# Shaping a nanobody against a GCN5-related N-acetyltransferase

The starting design is a 116-residue nanobody that sits against helices and neighbouring strands of its target, a GCN5-related N-acetyltransferase from Cyanophyceae.

Target sequence: MLQVTYKTNLDNVDWHQMKSVLRADAFDNGRSHAQLKKSFENSYATCIAYADNQIIGTARVLSDGVCNAYIVDVWTLTIYRRQGIARTMMQIILEKLKGQHVYLTQVASYLFTAQDRLMANS

Starting design: QVQLVESGGGLVQPRGSLRLSCAASGFTFSSALTSWYRQAPGKEREMVSTIGSRTGSTNYSDSVKGRFTISRDNAKNTVYLHMNSLKPEDTAVYYCNAILRGGTPWGQGTQVTVSS

Backbone model:
Amino acid sequence: MLQVTYKTNLDNVDWHQMKSVLRADAFDNGRSHAQLKKSFENSYATCIAYADNQIIGTARVLSDGVCNAYIVDVWTLTIYRRQGIARTMMQIILEKLKGQHVYLTQVASYLFTAQDRLMANS
Amino acid sequence: QVQLVESGGGLVQPRGSLRLSCAASGFTFSSALTSWYRQAPGKEREMVSTIGSRTGSTNYSDSVKGRFTISRDNAKNTVYLHMNSLKPEDTAVYYCNAILRGGTPWGQGTQVTVSS
């Protein structure tokens, strides 16, 4: 039985753990734990998925809150994929992006709009 | 049931070496992302090293990089932490943790003491 919780604040995030799981799951672009912290802290919106207290999914948004929002660092731990986690993170994030055009900027990226033009892929 | 058991801790002199083992029952390490953590007295638990489930990709904290090596033996269903060039600041209880589809179990810990 999988119990996943989702947090949209950054309270008590273990950035060393995030760095470690991202690198070990081959989703690493060379950022240190401090750089990951800065990236998330400078985001318009964030979502982190947990199994117990372990980070198993991320997503964050670059936006000025007005027109265009870019969803980046979309990741789900490989062993937890195909369980709707990425979909749930996107649903949570899109509630914060109403009135904006939403873009997904990863390899399997799709164009989203918070106004109802969603082509989700997870 | 799912269980992790650490072993191999002990007292060692500075610049010495030690190998910790984490044996799993109830699941296979090839299906888990596995980490070693450590906690020194009065300190918060900190990540030491992680090994990925499928690719075997590894990560090390800056404090141990170049001195410690994490590895996995699928035939023995065991994850190791090879510790070289040990320093007094490596003194801690070392914990094994696995992230798997059914949960995130922890071992009970094994004490490593590096004497001066």

Numbering runs sequentially along each chain, without an antibody scheme. The binder's CDR1 and CDR2 loops and nearby framework meet the target helix bearing Gln17, Ser20, Val21, Arg23 and Ala24. Its CDR3 loop covers target Ala51, Asp52 and Gln54 and the stretch around Tyr80.

All structures and binding outcomes here come from computation, not experiment. Each mutant is made from, and compared with, the best design so far, called the reference.

## Valine in place of Ala32

What would you expect valine in place of Ala32, in CDR1, to do to binding? It is predicted to weaken it greatly, so alanine stays.

Alanine only grazes target Ile79, and the mutant cannot be placed reliably on the target. Valine's branch near the backbone may disturb the loop.

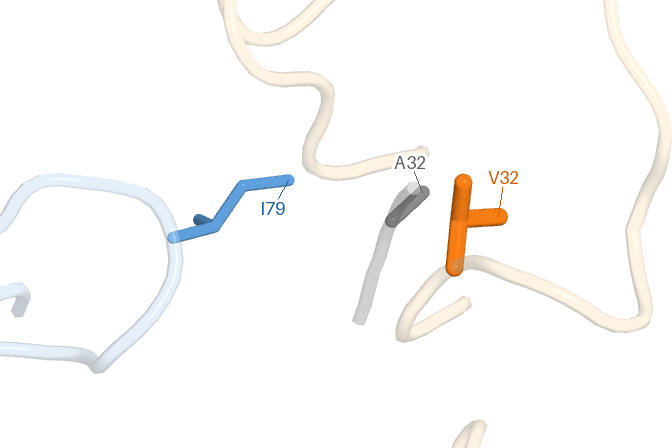
Valine (orange) in place of Ala32 (gray), with target Ile79 in blue. Here and below, any dashes link polar atoms that lie close in one sampled model; the text counts only contacts that most of the models share.

## Glutamate in place of Leu100

Is the mutant with glutamate in place of Leu100, in CDR3, predicted to be the better binder? Yes, and it becomes the reference.

Both residues hydrogen-bond to target Tyr80 through their backbone. Binder Thr55 gains a bond to the backbone of target Ala24, while binder Tyr37 loses target Gln17 and binder Thr50 loses target Ala24. These shifts do not clearly explain the gain.

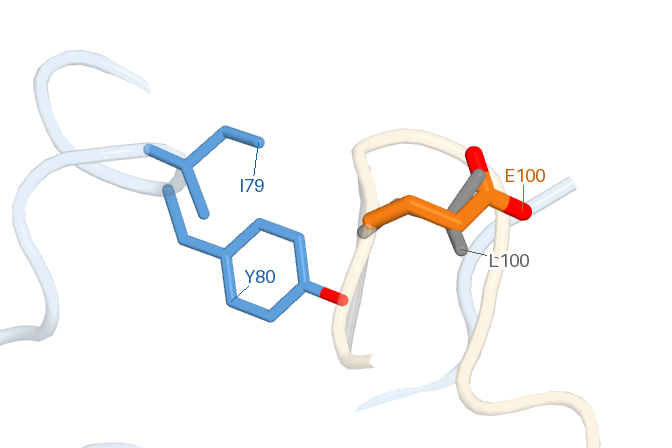
Glutamate in place of Leu100, with target Ile79 and Tyr80.

## Phenylalanine in place of Leu33

Would phenylalanine in place of Leu33, in CDR1, be expected to raise or lower binding? Lower it sharply, so leucine stays.

Leucine rests against target Val21 and Ala24, whereas the mutant finds no dependable fit. A rigid aromatic ring may be too bulky for this nonpolar patch.

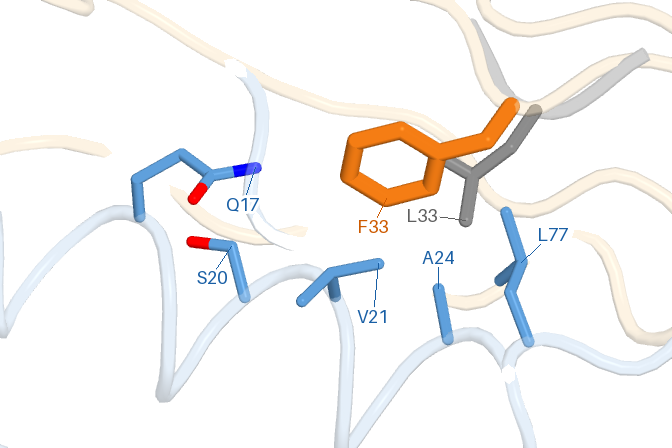
Phenylalanine in place of Leu33, with target Gln17, Ser20, Val21, Ala24 and Leu77.

## Isoleucine in place of Gly103

How does isoleucine in place of Gly103, in CDR3, affect recognition of the target? Predicted recognition suffers badly, and the reference stands.

Glycine lightly brushes target Leu2 and Tyr80; with isoleucine, the binder's placement becomes uncertain. The loop may need glycine's small size or backbone freedom.

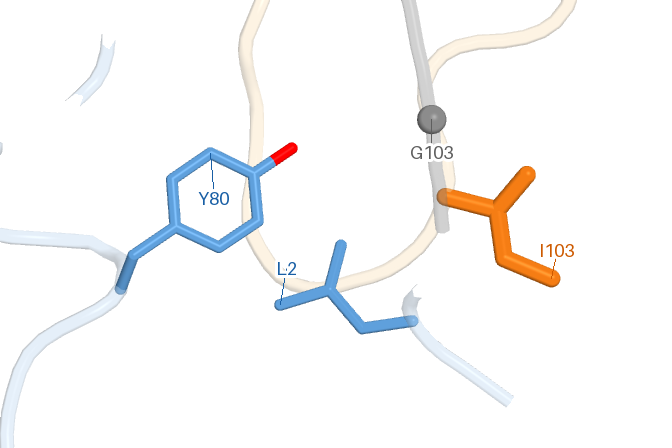
Isoleucine in place of Gly103, with target Leu2 and Tyr80.

## Isoleucine in place of Ala32

Does isoleucine in place of Ala32 weaken binding? Yes, it is predicted to, so alanine remains.

In this reference, alanine makes no lasting target contact. Isoleucine reaches target Leu77 and Ile79, but contacts around target Ser20 rearrange and binder Thr55 loses its hydrogen bond. The added nonpolar contact may come at the expense of fit elsewhere. Size alone is no explanation, since the smaller valine costs more against its own reference.

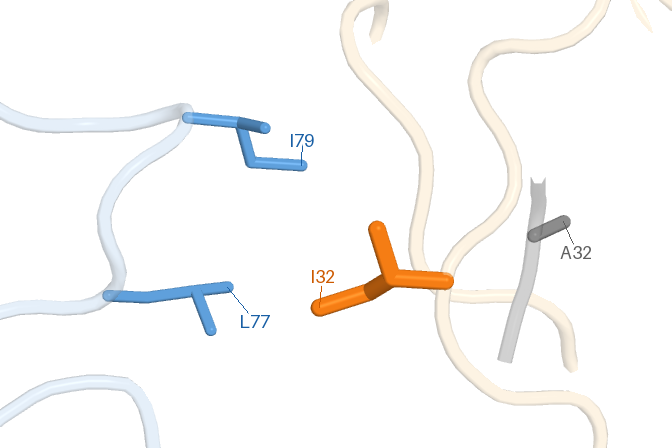
Isoleucine in place of Ala32, with target Leu77 and Ile79 and the old binder overlaid on the new pose.

## Leucine in place of Ile99

What, if anything, should leucine in place of Ile99, in CDR3, do to binding? Essentially nothing, by prediction, and isoleucine is kept.

Leucine retains target Leu77 and Tyr80 but gives up Gln54, amid mixed gains and losses elsewhere. The two equally sized hydrophobic side chains appear to do much the same job.

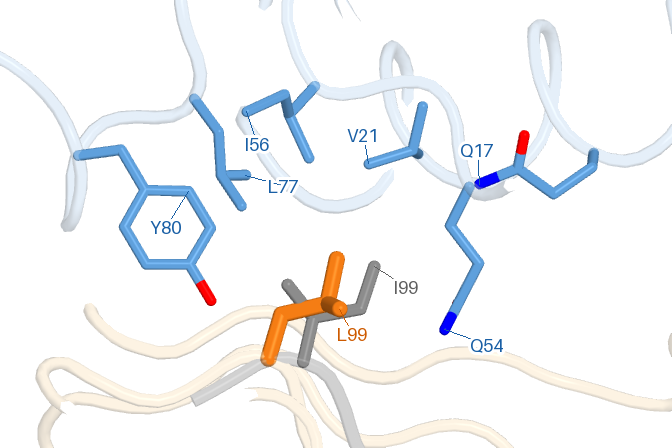
Leucine in place of Ile99, with target residues including Gln54, Leu77 and Tyr80.

## Asparagine in place of Thr50

Does asparagine in place of Thr50, in CDR2, make the better binder? No, it is predicted to be worse and is dropped.

Threonine only skims target Ser20 and Ala24. Asparagine hydrogen-bonds to that serine, but binder Met47 loses touch with it, and binder Asn59 shifts its bonding to the serine's backbone and target Arg23. The asparagines may be competing for one partner.

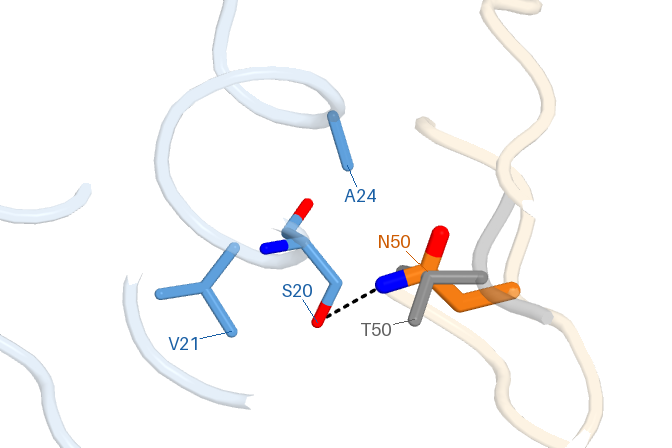
Asparagine in place of Thr50, with target Ser20, Val21 and Ala24.

## Isoleucine in place of Leu33

Relative to the reference, would isoleucine in place of Leu33 raise or lower binding? It is expected to raise it, and this mutant becomes the reference.

Leucine touches target Val21 and Ala24; isoleucine keeps only Ala24. Binder Met47 gains target His16, while binder Thr55 loses its hydrogen bond and binder Ile99 loses target Leu77. The different branching may seat the helix better, though the contacts leave the reason open.

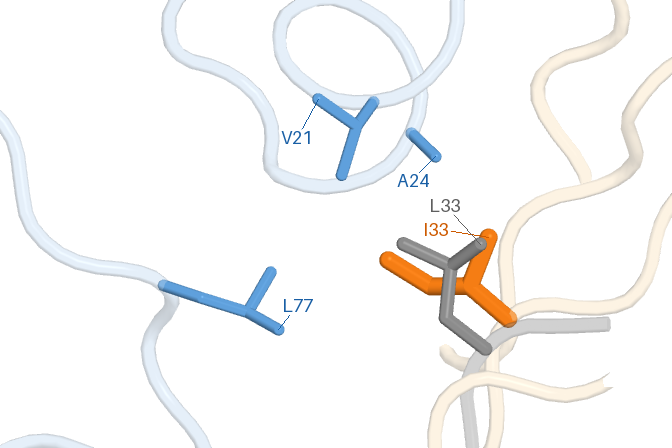
Isoleucine in place of Leu33, with target Val21, Ala24 and Leu77.

## Tyrosine in place of Ile99

What happens to recognition with tyrosine in place of Ile99? Modelled recognition suffers severely, so isoleucine stays.

Isoleucine lies against target Gln54 and Tyr80. Tyrosine leaves Tyr80, meets target Val21, Gln54, Ile56 and Leu77, and hydrogen-bonds to the backbone of target Ile55. However, binder Gly103 and Thr104 lose their bonds to target Tyr80 and Asp52, respectively. The large ring seems to win its contacts by displacing the rest of CDR3.

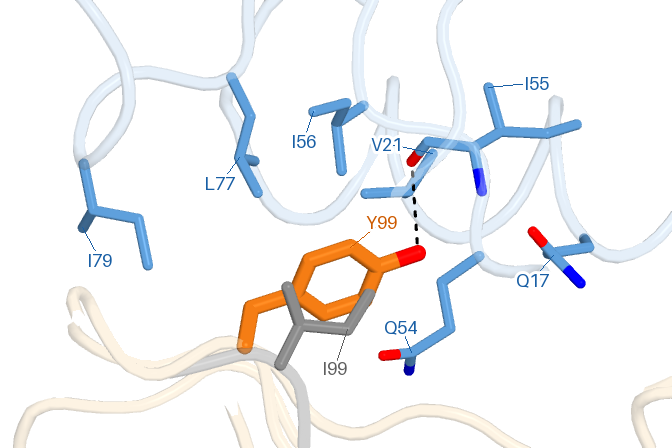
Tyrosine in place of Ile99, with target residues including Val21, Gln54, Ile55, Ile56 and Leu77.

## Isoleucine in place of Gly103, alongside Ile33

Does isoleucine in place of Gly103 weaken binding now that the binder carries Ile33? Yes, the predicted loss is again large, and glycine stays.

Here glycine's backbone hydrogen-bonds to target Tyr80, while the mutant has no trustworthy placement. The same result in both backgrounds suggests a local need for glycine.

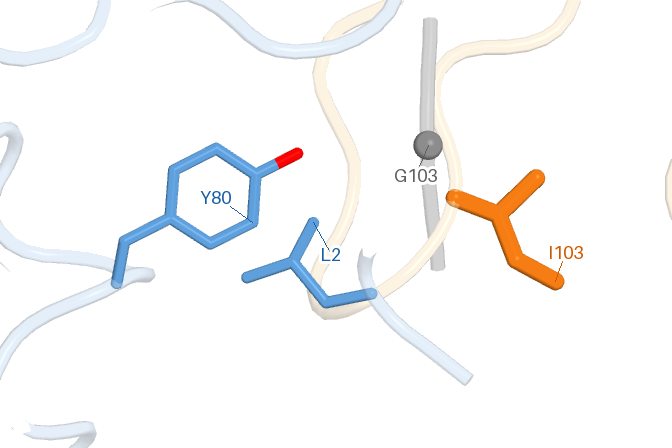
Isoleucine in place of Gly103, with target Leu2 and Tyr80.

## Aspartate in place of Glu100

What would you expect from aspartate in place of Glu100? The prediction is much weaker binding, so glutamate is retained.

The backbone bond to target Tyr80 survives, but binder Gly103 loses its own bond to that tyrosine. New links, including a salt bridge from binder Arg54 to target Asp25, do not compensate. Negative charge on a shorter side chain is apparently not enough.

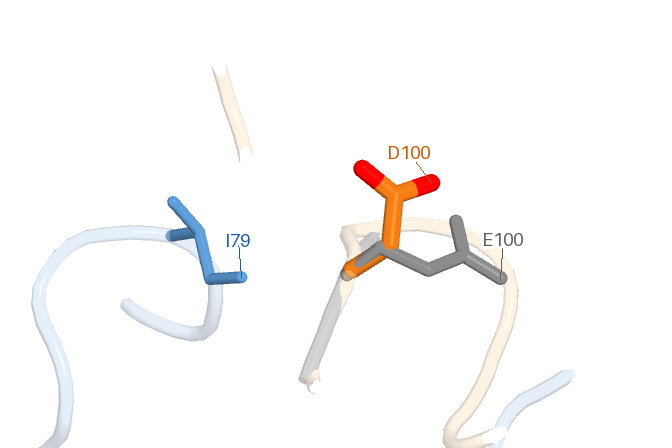
Aspartate in place of Glu100, with target Ile79.

## Valine in place of Thr104

Is the mutant with valine in place of Thr104, in CDR3, predicted to bind better? No, far worse, and the reference holds.

Threonine nestles against target Ala51 and Gln54 and hydrogen-bonds to target Asp52. Valine keeps only Gln54, and binder Asn97 loses its bond to that glutamine. Because valine is shaped like threonine, the missing hydroxyl is the likely cause.

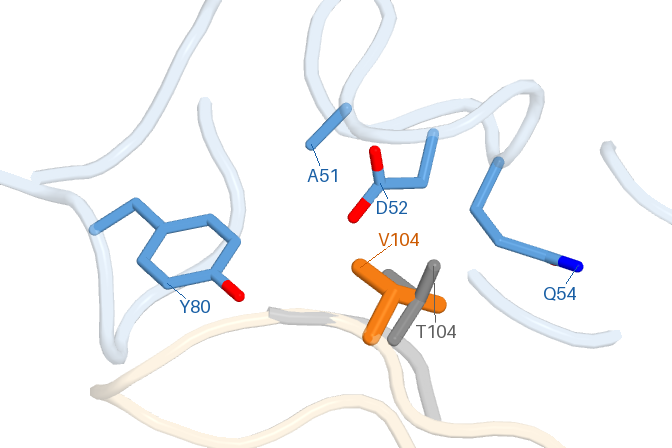
Valine in place of Thr104, with target Ala51, Asp52, Gln54 and Tyr80.

## Tyrosine in place of Thr104

Would tyrosine in place of Thr104 raise or lower binding? It is expected to lower it steeply, so threonine stays.

Tyrosine touches target Ala51 and Asp52 but lacks threonine's hydrogen bond, and binder Tyr37 and Asn97 lose theirs to target Gln54. A hydroxyl at the end of a long ring probably sits too far out to serve.

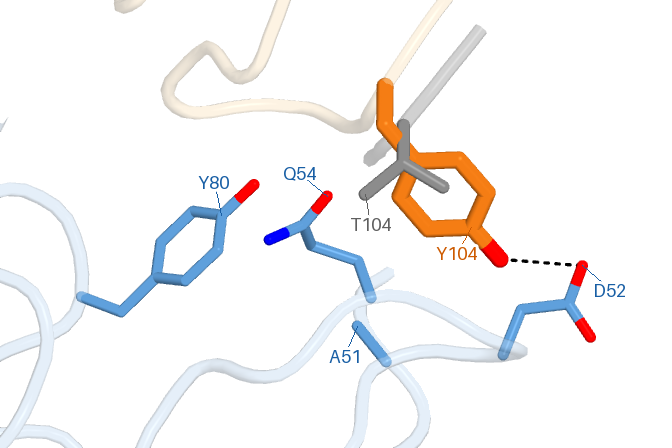
Tyrosine in place of Thr104, with target Ala51, Asp52, Gln54 and Tyr80.

## Aspartate in place of Gly52

How well does the binder recognise its target with aspartate in place of Gly52, in CDR2? Far less well, by prediction, so glycine remains.

Glycine makes only glancing contact with target Ala24, and the mutant yields no convincing complex. There may be little room for a charged side chain beside that nonpolar methyl group.

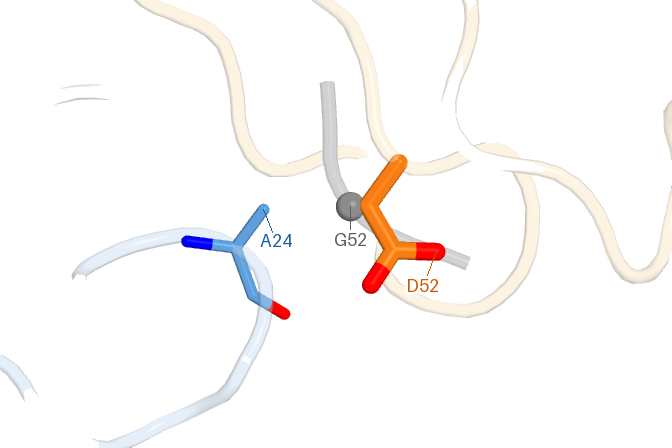
Aspartate in place of Gly52, with target Ala24.

## Methionine in place of Glu100

Does methionine in place of Glu100 weaken binding? Yes, computed binding falls greatly, and glutamate stays.

The backbone bond to target Tyr80 persists, and binder Ser57 gains a bond to the backbone of target Arg23, so the contacts do not explain the loss. Taken with leucine and aspartate, this suggests that glutamate's length and charge matter together.

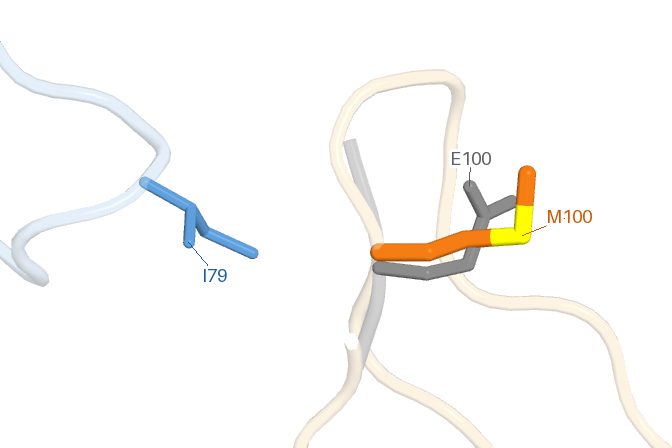
Methionine in place of Glu100, with target Ile79.

## Tyrosine in place of Asn59

What would you expect tyrosine in place of Asn59, in CDR2, to do to binding? It is predicted to strengthen it, and the substitution is carried forward.

Asparagine hydrogen-bonds to target Ser20 and lies against Ser20 and Arg23. Tyrosine spans target His16, Lys19, Ser20 and Arg23, bonding to His16. Binder Thr50 now bonds to target Ser20, and binder Met47 gains target Gln17. The broad ring seems well suited to covering successive turns of the helix.

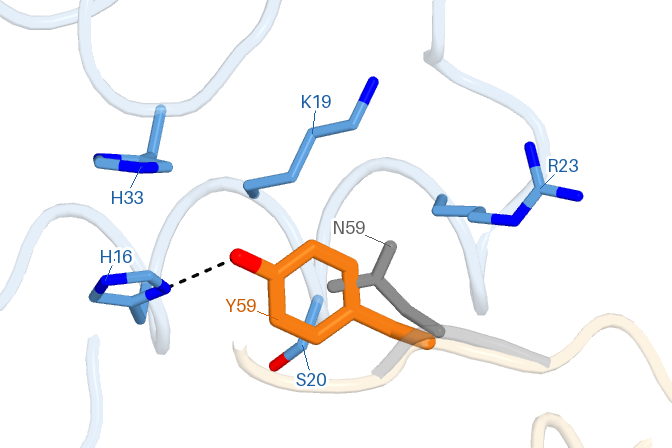
Tyrosine in place of Asn59, with target His16, Lys19, Ser20, Arg23 and His33.

## The final design and what the target wants

The best design has isoleucine in place of Leu33, tyrosine in place of Asn59 and glutamate in place of Leu100. It is predicted to bind far better than the start, with a confidently modelled interface.

Final design: QVQLVESGGGLVQPRGSLRLSCAASGFTFSSAITSWYRQAPGKEREMVSTIGSRTGSTYYSDSVKGRFTISRDNAKNTVYLHMNSLKPEDTAVYYCNAIERGGTPWGQGTQVTVSS

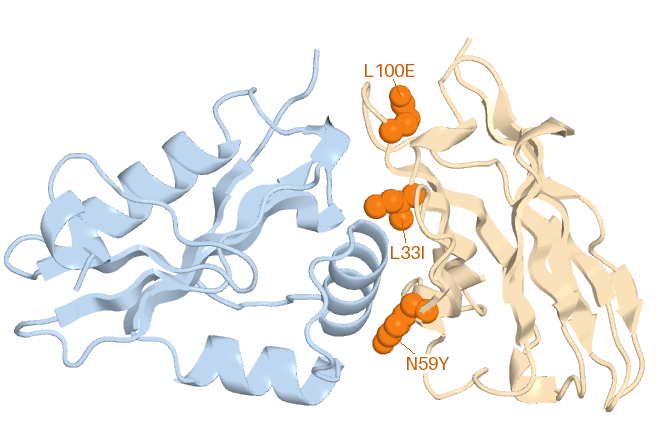
The whole final complex, with the target pale blue, the binder pale orange and the side chains that differ from the start as orange spheres.

Along the target helix from His16 to Ala24, the predictions favor a hydrogen-bonding aromatic ring at binder position 59, an aliphatic side chain, preferably isoleucine, at 33, and threonine over asparagine at 50.

In CDR3, they favor isoleucine or leucine at 99 against target Tyr80, glutamate at 100, and threonine at 104 to bond with target Asp52. The backbones of binder Glu100 and Gly103 hold target Tyr80, while binder Tyr37 and Asn97 bond to target Gln54.

The predictions argue against enlarging binder Ala32, Gly52 or Gly103, and against aromatic rings at binder positions 33, 99 and 104. They also caution against judging a side chain by its own new contacts, since these can come with lost hydrogen bonds elsewhere in the interface.